# Antibody Fv variants against MJ0173

The target is the putative transcriptional regulatory protein MJ0173 of Methanocaldococcus jannaschii: MVEDSFLTDTQIKVLKLRKKGLTQEEIAKMLGTSRANISMIEKRAKENIKKAYNTIKIYNRIMAPLSIEIEEGTDVLEIPDIVFKKADEEGIKVKYNTLELIELIKENASEFIEKRTVKKKFKIYILENGDLDVGGS

The starting Fv is: VH: EVQLVQSGAEVKKPGSSVKVSCKASGYTFTDYSISWVRQAPGQGLEWMGEIRPVRGRTYYAQKFQGRVTITADESTSTAYMELSSLRSEDTAVYYCARQPFHTSHLDYWGQGTLVTVSS VL: NFMLTQPHSVSESPGKTVTISCTRSSGSIGFGYVQWYQQRPGSAPTTVIYRYNKRPSGVPDRFSGSIDSSSNSASLTISGLKTEDEADYYCQSTDYFLSTSVFGGGTKLTVL

Predicted structure:
Amino acid sequence: MVEDSFLTDTQIKVLKLRKKGLTQEEIAKMLGTSRANISMIEKRAKENIKKAYNTIKIYNRIMAPLSIEIEEGTDVLEIPDIVFKKADEEGIKVKYNTLELIELIKENASEFIEKRTVKKKFKIYILENGDLDVGGS
Amino acid sequence: EVQLVQSGAEVKKPGSSVKVSCKASGYTFTDYSISWVRQAPGQGLEWMGEIRPVRGRTYYAQKFQGRVTITADESTSTAYMELSSLRSEDTAVYYCARQPFHTSHLDYWGQGTLVTVSS
Amino acid sequence: NFMLTQPHSVSESPGKTVTISCTRSSGSIGFGYVQWYQQRPGSAPTTVIYRYNKRPSGVPDRFSGSIDSSSNSASLTISGLKTEDEADYYCQSTDYFLSTSVFGGGTKLTVL
């Protein structure tokens, strides 16, 4: 398969050399250009990587077979049962056990919860492969 | 057929460590958690901790924090529990048990491993 | 960081009904599913009730579970008691906020 990506050949080369431990100045000398040009190329490469990651994240949320809106006032300890029930109804095996699921919520929805109570509604997306994604409304 | 087969009985001296193995078969090892529960002679059950093998994520009872290490090897479908700084009160039967992600109960148990700590 | 308290022993005659209580010391009984395990001498425990009141496949319907928020407790009820029900029974609950699990002290059921 031909690789088609948002990274240019030069961006890929710069990222590989940085992984090997070379400084931007060293890469600039190696490629016959300025350090400022290498800095710009690396910056744009990182921006392209972030956009690609966000694109996949948005696509996964659009294509997720299930989404669950967690209402304000919900007891955080009830959320795993809601997720497992919904996933079971659709034949999806969730990739988290109950303890891991609570931990995921605390790590990724902290701004939406206070102690054990949901203070601002948010969504949980259940992906076809059983992964979960937590996002704002 | 789901089976959890544990390593054999051990006799240990105070201050040493023990590592008990739990070999799983008959199911997809990474689809379930493994918990460790012990039972001192004539006493009740005591939860020690659990692991989700695919991520290596562990949870430990506070009583054992710092002395217990639970690990898993996906290539051999085997979980391990290591308890260090052994004392006579650590004499017990140690069980591994399988835990479905959804139900939080221990649905299949190993046969148990007697660990005796004496001088 | 919580305890589950069970009676040390209970006894009852065959054909009768027994109830074993499991009282949570702090925090609500409703914030962690309660399981019940049966253990016969020399054997590993087996599940008789999970998630408060669900029975695994193969467990007779004479085993039932409930919770009572006013007493902050769960209960295992065994009706139509049989001599084979003689065993130790443990409740267990997980506190998802503390990421820990606790067993009750156990109850010896004698069937005479």
């Amino acid at each position: 398969m031909v690789e088609d990506s948002f990274l240019t050949d030069t961006q890929i080369k710069v990222l590989k050399l940085r992984k090997k431990g070379l400084t931007q100045e060293e890469i600039a000398k190696m490629l016959g250009t300025s350090r400022a040009n290498i800095s710009m190329i690396e910056k744009r490469a990182k921006e392209n990587i972030k956009k690609a990651y966000n694109t996949i994240k948005i696509y996964n949320r659009i294509m997720a077979p299930l989404s669950i809106e967690i209402e304000e006032g919900t007891d955080v300890l009830e959320i795993p049962d809601i997720v497992f029930k919904k996933a079971d109804e659709e034949g999806i095996k969730v990739k988290y056990n109950t303890l891991e699921l609570i931990e995921l919520i605390k790590e990724n929805a902290s701004e939406f919860i206070e102690k054990r109570t949901v203070k601002k509604k948010f969504k949980i997306y259940i992906l076809e492969n059983g992964d979960l994604d937590v996002g704002g409304s | 057929e789901v089976q959890l087969v544990q390593s054999g009985a051990e006799v240990k001296k105070p201050g040493s460590s023990v590592k008990v193995s739990c070999k799983a078969s008959g199911y997809t090892f990474t689809d379930y958690s493994i918990s460790w529960v012990r039972q001192a002679p004539g006493q009740g059950l005591e939860w020690m901790g659990e692991i989700r093998p695919v991520r290596g994520r562990t949870y430990y009872a506070q009583k054992f924090q710092g002395r217990v290490t639970i690990t898993a090897d996906e290539s051999t479908s085997t979980a391990y529990m290591e308890l260090s700084s052994l004392r006579s009160e650590d004499t017990a039967v140690y069980y591994c048990a399988r835990q479905p992600f959804h139900t939080s109960h221990l649905d299949y148990w190993g046969q148990g491993t007697l660990v005796t700590v004496s001088s | 960081n919580f305890m589950l308290t069970q009676p040390h022993s209970v006894s009852e005659s065959p054909g009768k009904t027994v109830t074993i209580s499991c009282t949570r010391s702090s925090g609500s009984i409703g914030f962690g599913y309660v399981q019940w395990y049966q253990q016969r001498p020399g054997s590993a425990p087996t599940t008789v009730i999970y998630r408060y009141n669900k029975r695994p496949s193969g467990v007779p319907d004479r085993f039932s579970g409930s919770i009572d928020s006013s007493s902050n407790s769960a209960s295992l009820t065994i009706s139509g008691l049989k001599t084979e029900d003689e065993a130790d029974y443990y409740c267990q609950s997980t506190d998802y906020f503390l990421s820990t699990s606790v067993f009750g002290g156990g109850t010896k059921l004698t069937v005479l």

The site centres on a target loop, Lys93 to Asn97, and the following helix, which carries Thr98, Leu99, Ile102 and the acidic Glu100 and Glu103. Leu77, Phe84 and Arg116 flank it. Binder residues are marked VH or VL, unmarked residues are the target's, and numbering is sequential along each chain. All structures and effects on binding are computed estimates, untested by experiment.

## CDR-H2, CDR-H3 and the VL loops

The first mutant pairs VH R55L in CDR-H2 with VL Y96V in CDR-L3, and predicted binding is reduced. In the starting design, which remains the baseline, VH Arg55 rests against target Tyr96, while VL Tyr96 covers Leu77, Thr98, Leu99 and Ile102. Valine may be too short for that largely nonpolar patch, but the mutant cannot be placed reliably and neither mutation is isolated.

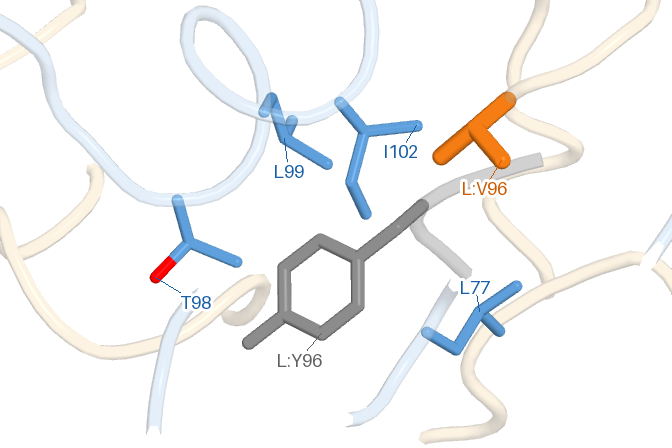
VL Y96V beside Leu77, Thr98, Leu99 and Ile102, with the old side chain gray, the new one orange and target residues blue. Each close-up shows one of several predicted models, with close polar atoms joined by dashes; the text goes by what most predictions agree on, which may be fewer bonds.

VL Y33H in CDR-L1 with VL F97E in CDR-L3 is inferior by the score. VL Tyr33 has no persistent contact to lose, whereas VL Phe97 lies against Arg116. Glutamate could in principle pair with that arginine, but the modelled complex is too uncertain to show what it does.

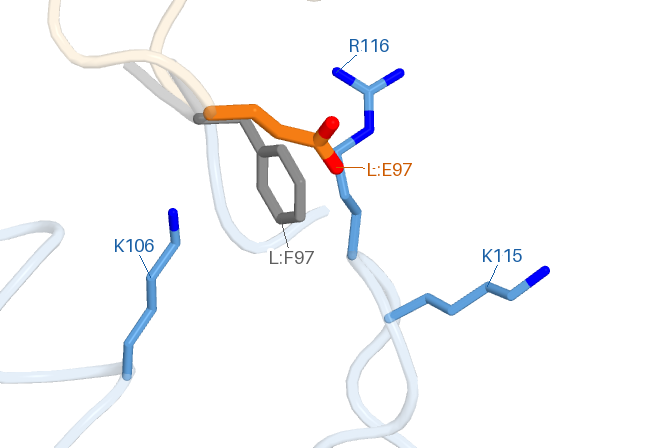
VL F97E with target Lys106, Lys115 and Arg116.

Combining VH R57K in CDR-H2, VH H102E and S104L in CDR-H3, and VL Y96L gives a large predicted gain and a new baseline. Where VH Ser104 only grazes Thr98, leucine contacts Asn97, Thr98 and Leu99, plausibly filling space at the centre of the site. VH Lys57 keeps the salt bridge to Glu103 and adds contact with Glu100. VH Glu102 stays on Phe84 and gains a backbone hydrogen bond to Thr98, despite the nearby acidic Asp81. VL Leu96 retains only Leu77 and Thr98. The gain cannot be assigned to any single mutation.

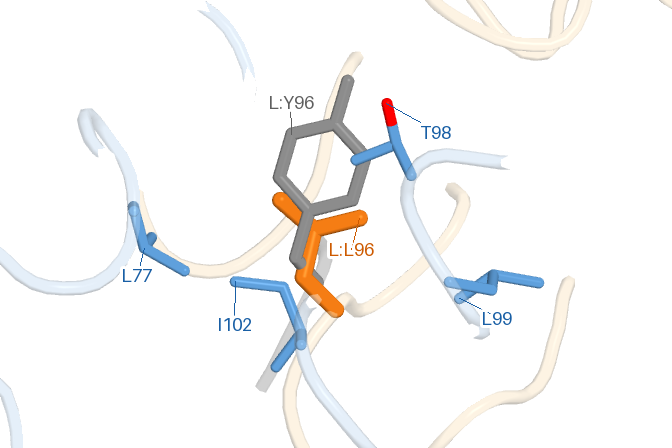
VL Y96L with target Leu77, Thr98, Leu99 and Ile102.

## The acidic face of the helix

With VH R55G and K57Y, the modelled interface deteriorates sharply. Glycine gives up the arginine's hydrogen bond to target Tyr96 and its salt bridge to Asp131. Tyrosine still touches Glu100 but cannot form the lysine's salt bridge to Glu103, and VH Tyr59 loses its hydrogen bond there too. Removing both positive charges from a loop facing acidic residues is a likely cause.

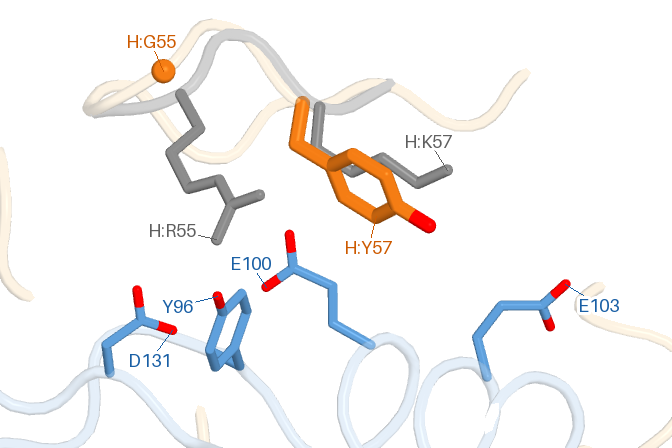
VH K57Y and R55G with target Tyr96, Glu100, Glu103 and Asp131.

Predicted binding is weaker for the single CDR-L3 mutation VL S99E. The serine only brushes Leu99, while glutamate brings a negative charge close to Glu103. Repulsion probably contributes, and the hydrogen bonds from VH Glu50 to Asn97 and from VH Arg55 to target Tyr96 also disappear.

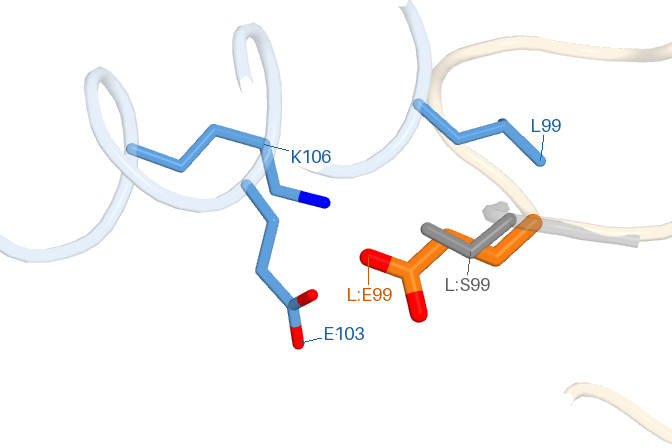
VL S99E with target Leu99, Glu103 and Lys106.

## CDR-L1 and CDR-H1

VL F31D in CDR-L1 is slightly superior by the score and joins the baseline. The phenyl ring lying against Arg116 gives way to a carboxylate that forms a salt bridge with it. Charge pairing appears to suit this position, although contacts lost elsewhere, including VL Phe97 against Lys106, may limit the benefit.

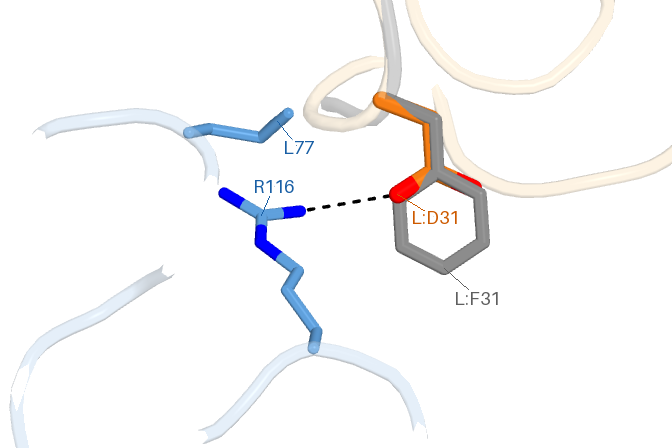
VL F31D with target Leu77 and Arg116.

VH D31E in CDR-H1 produces a slight predicted loss. Both acids touch Lys93, but the longer one lacks the backbone hydrogen bond to it, and VH Phe101 also loses contact with that lysine. Since the charge is the same, side-chain length seems to matter here.

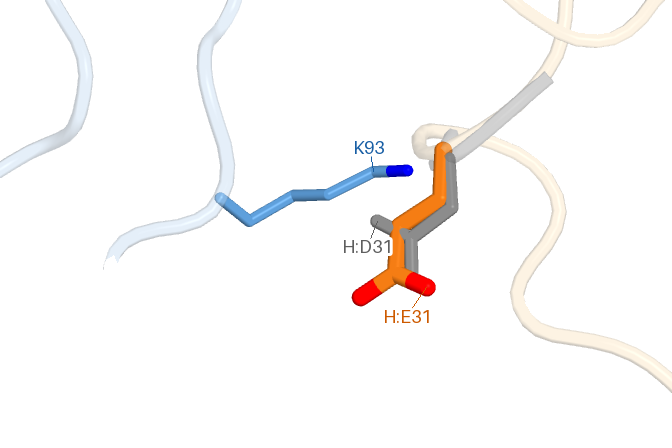
VH D31E with target Lys93.

VL Y33I leaves predicted binding essentially unchanged and is not retained. Tyrosine sits against Thr98, which isoleucine scarcely reaches. That contact may be worth little, or its loss may be offset by the bonds VH Arg55 regains with target Tyr96 and Asp131.

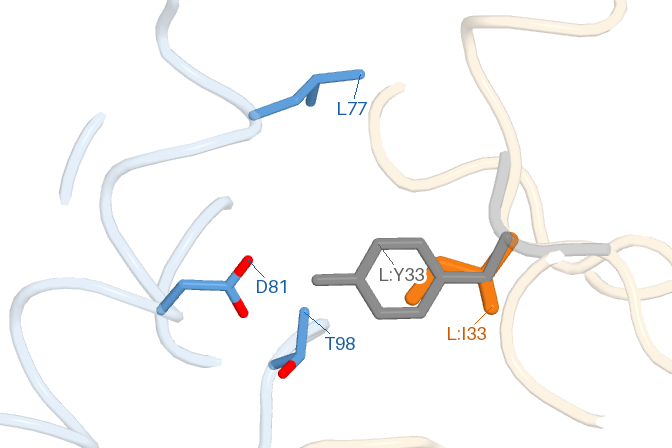
VL Y33I with target Leu77, Asp81 and Thr98.

## The junction of loop and helix

A mutant carrying VH R52Y and K57G in CDR-H2 and VH F101H and L104M in CDR-H3 is about level by the score, so the baseline stands. Salt bridges from VH Arg52 to Glu100 and VH Lys57 to Glu103 disappear, but VH Arg55 now pairs with Glu100, perhaps compensating. VH His101 keeps the phenylalanine's contacts with Phe84, Tyr96 and Asn97 and its backbone hydrogen bonds to Thr98. VH Met104 covers the same residues as leucine.

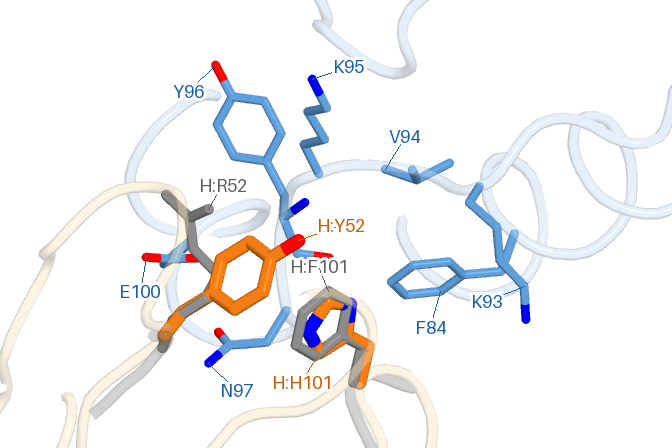
VH F101H and R52Y with target Phe84, Lys93 to Asn97, and Glu100.

VH K57R, Y59H and L104R together with VL L96I make predicted binding much weaker. VH Arg57 and VH His59 preserve the bonds to Glu103, and VL Ile96 adds contact with Leu99 and Ile102. VH Arg104, however, loses Asn97 and sets a charged side chain against nonpolar Leu99. Burying that charge could be costly, though the accompanying mutations leave the cause open.

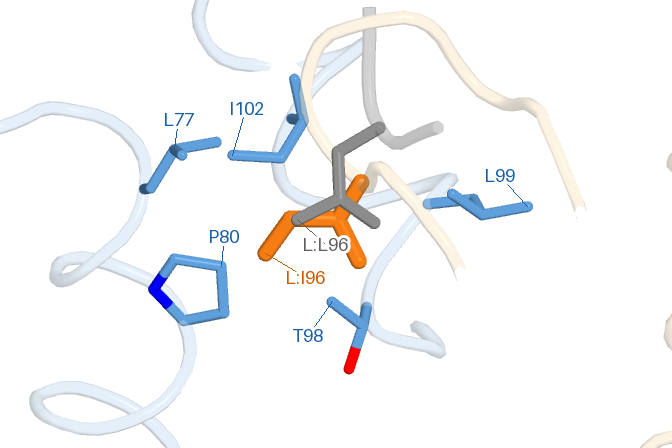
VL L96I with target Leu77, Pro80, Thr98, Leu99 and Ile102.

## The surface around Leu77 and Arg116

VL D31Y with VL F97W brings a large predicted loss. Tyrosine trades the Arg116 salt bridge for hydrogen bonds to Asp75 and Glu78, and tryptophan extends the phenylalanine's reach to Val76 and Lys115. Meanwhile, VH hydrogen bonds to Lys93 and Asn97 are lost. The two larger rings may gain local contact at the expense of the fit elsewhere.

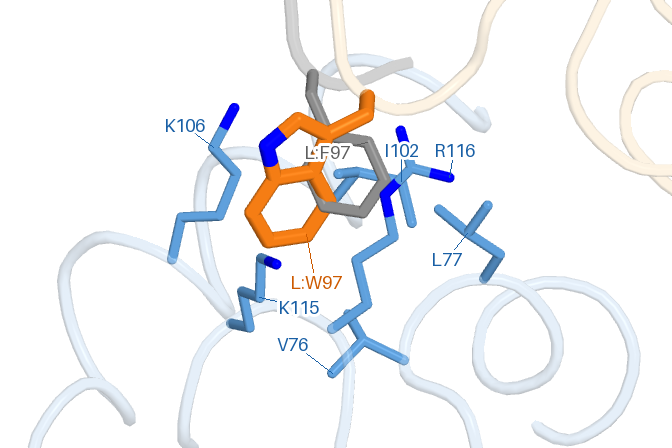
VL F97W with target Val76, Leu77, Ile102, Lys106, Lys115 and Arg116.

For VL L96W with VL F97V, the modelled interface deteriorates. Tryptophan leaves Thr98 and reaches Ile102, Lys106 and Arg116, while valine loses the phenylalanine's hold on Leu77 and Arg116. VH Ser33 and VH Glu50 both lose their hydrogen bonds to Asn97, suggesting that redistributing bulk in CDR-L3 disturbs VH as well.

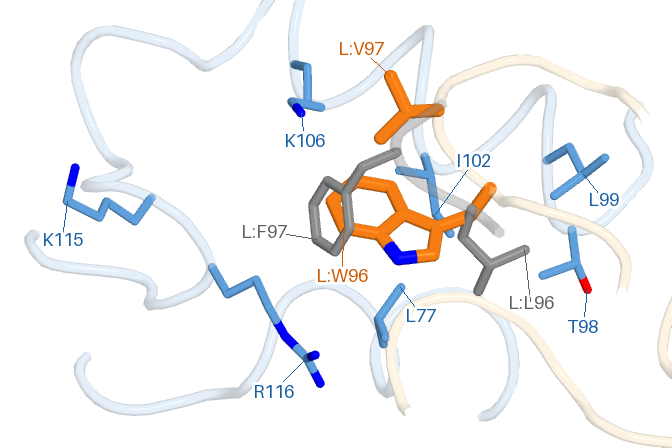
VL L96W and F97V with target residues including Leu77, Thr98, Ile102, Lys106 and Arg116.

## CDR-H2 at Lys95 and the flanking contacts

VH R52E with VL D31W has no clear effect on predicted binding and is not carried forward. Salt bridges to Glu100 and Arg116 are both removed, and VH Glu52 faces a like charge in Glu100. Tryptophan still lies against Arg116, and VH Val54 and VH Arg55 pick up Lys95, but the contacts only partly explain this tolerance.

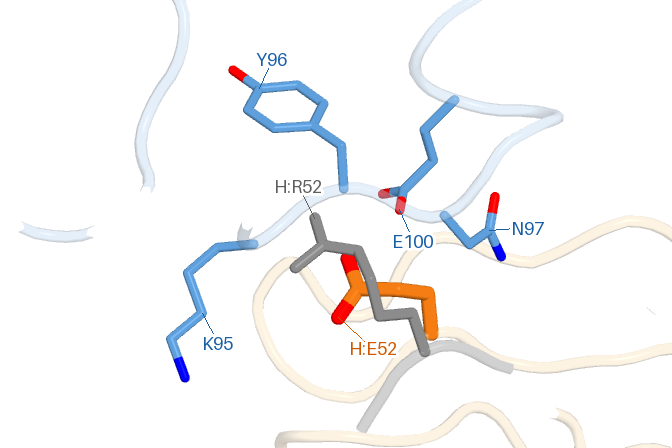
VH R52E with target Lys95, Tyr96, Asn97 and Glu100.

With VH R52N and the CDR-H3 mutation VH Q99A, predicted binding is improved, and both enter the baseline. Asparagine keeps the hydrogen bond to the Lys95 backbone and replaces the Glu100 salt bridge with a hydrogen bond. Alanine removes only a marginal contact with Asn97. The smaller residues may let neighbours settle closer, as VH Val54 and VH Arg55 now meet Lys95, but their separate contributions are unknown.

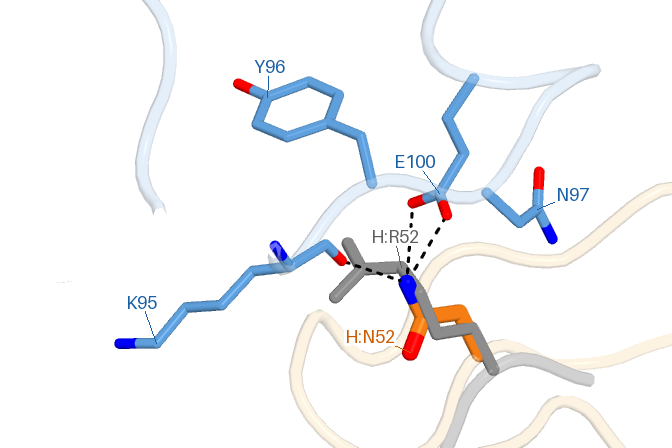
VH R52N with target Lys95, Tyr96, Asn97 and Glu100.

VH V54S and E102R combined with VL D31Y and L96Y leave predicted binding about the same, and the baseline is kept. Serine swaps valine's contact with Lys95 for a hydrogen bond to its backbone. VH Arg102 removes the like-charge approach to Asp88 and pairs with Asp81, but comes close to Lys85. VL Tyr31 touches Arg116 without a salt bridge, and VL Tyr96 covers the same patch as leucine. These changes may roughly cancel.

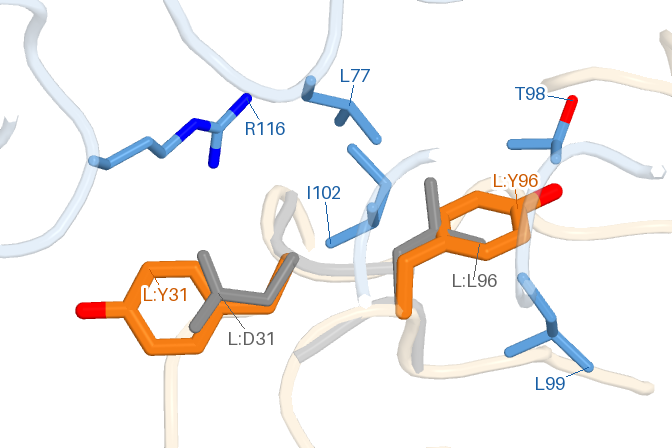
VL L96Y and D31Y with target Leu77, Thr98, Leu99, Ile102 and Arg116.

## The whole interface

The best design carries VH R52N, R57K, Q99A, H102E and S104L with VL F31D and Y96L. Its interface is modelled with confidence, and its predicted binding is far stronger than that of the starting Fv.

Its sequence is: VH: EVQLVQSGAEVKKPGSSVKVSCKASGYTFTDYSISWVRQAPGQGLEWMGEINPVRGKTYYAQKFQGRVTITADESTSTAYMELSSLRSEDTAVYYCARAPFETLHLDYWGQGTLVTVSS VL: NFMLTQPHSVSESPGKTVTISCTRSSGSIGDGYVQWYQQRPGSAPTTVIYRYNKRPSGVPDRFSGSIDSSSNSASLTISGLKTEDEADYYCQSTDLFLSTSVFGGGTKLTVL

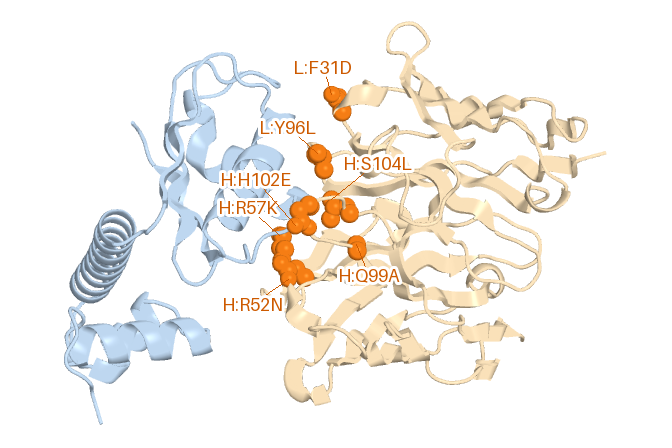
The final complex, with the target pale blue, the binder pale orange and side chains that differ from the start as orange spheres.

At the centre of the site, the predictions favor a ring at VH 101 against Phe84 and target Tyr96, CDR-H3 backbone hydrogen bonds to Thr98, and leucine or methionine at VH 104. Around these, they favor polar partners for Asn97 at VH 33 and 50, and positive charge at VH 55 and 57 facing the acidic helix. VH 52 needs no charge, with asparagine faring best alongside VH Ala99. Aspartate is slightly preferred at position 31 of each chain, opposite Lys93 for VH and Arg116 for VL. Leucine or tyrosine at VL 96 and phenylalanine at VL 97 suit the surface around Leu77.

The predictions disfavor an acid at VL 99, next to Glu103. On the less direct evidence of combined mutations, they also disfavor arginine at VH 104 and replacement of VH Arg55 or VL Phe97.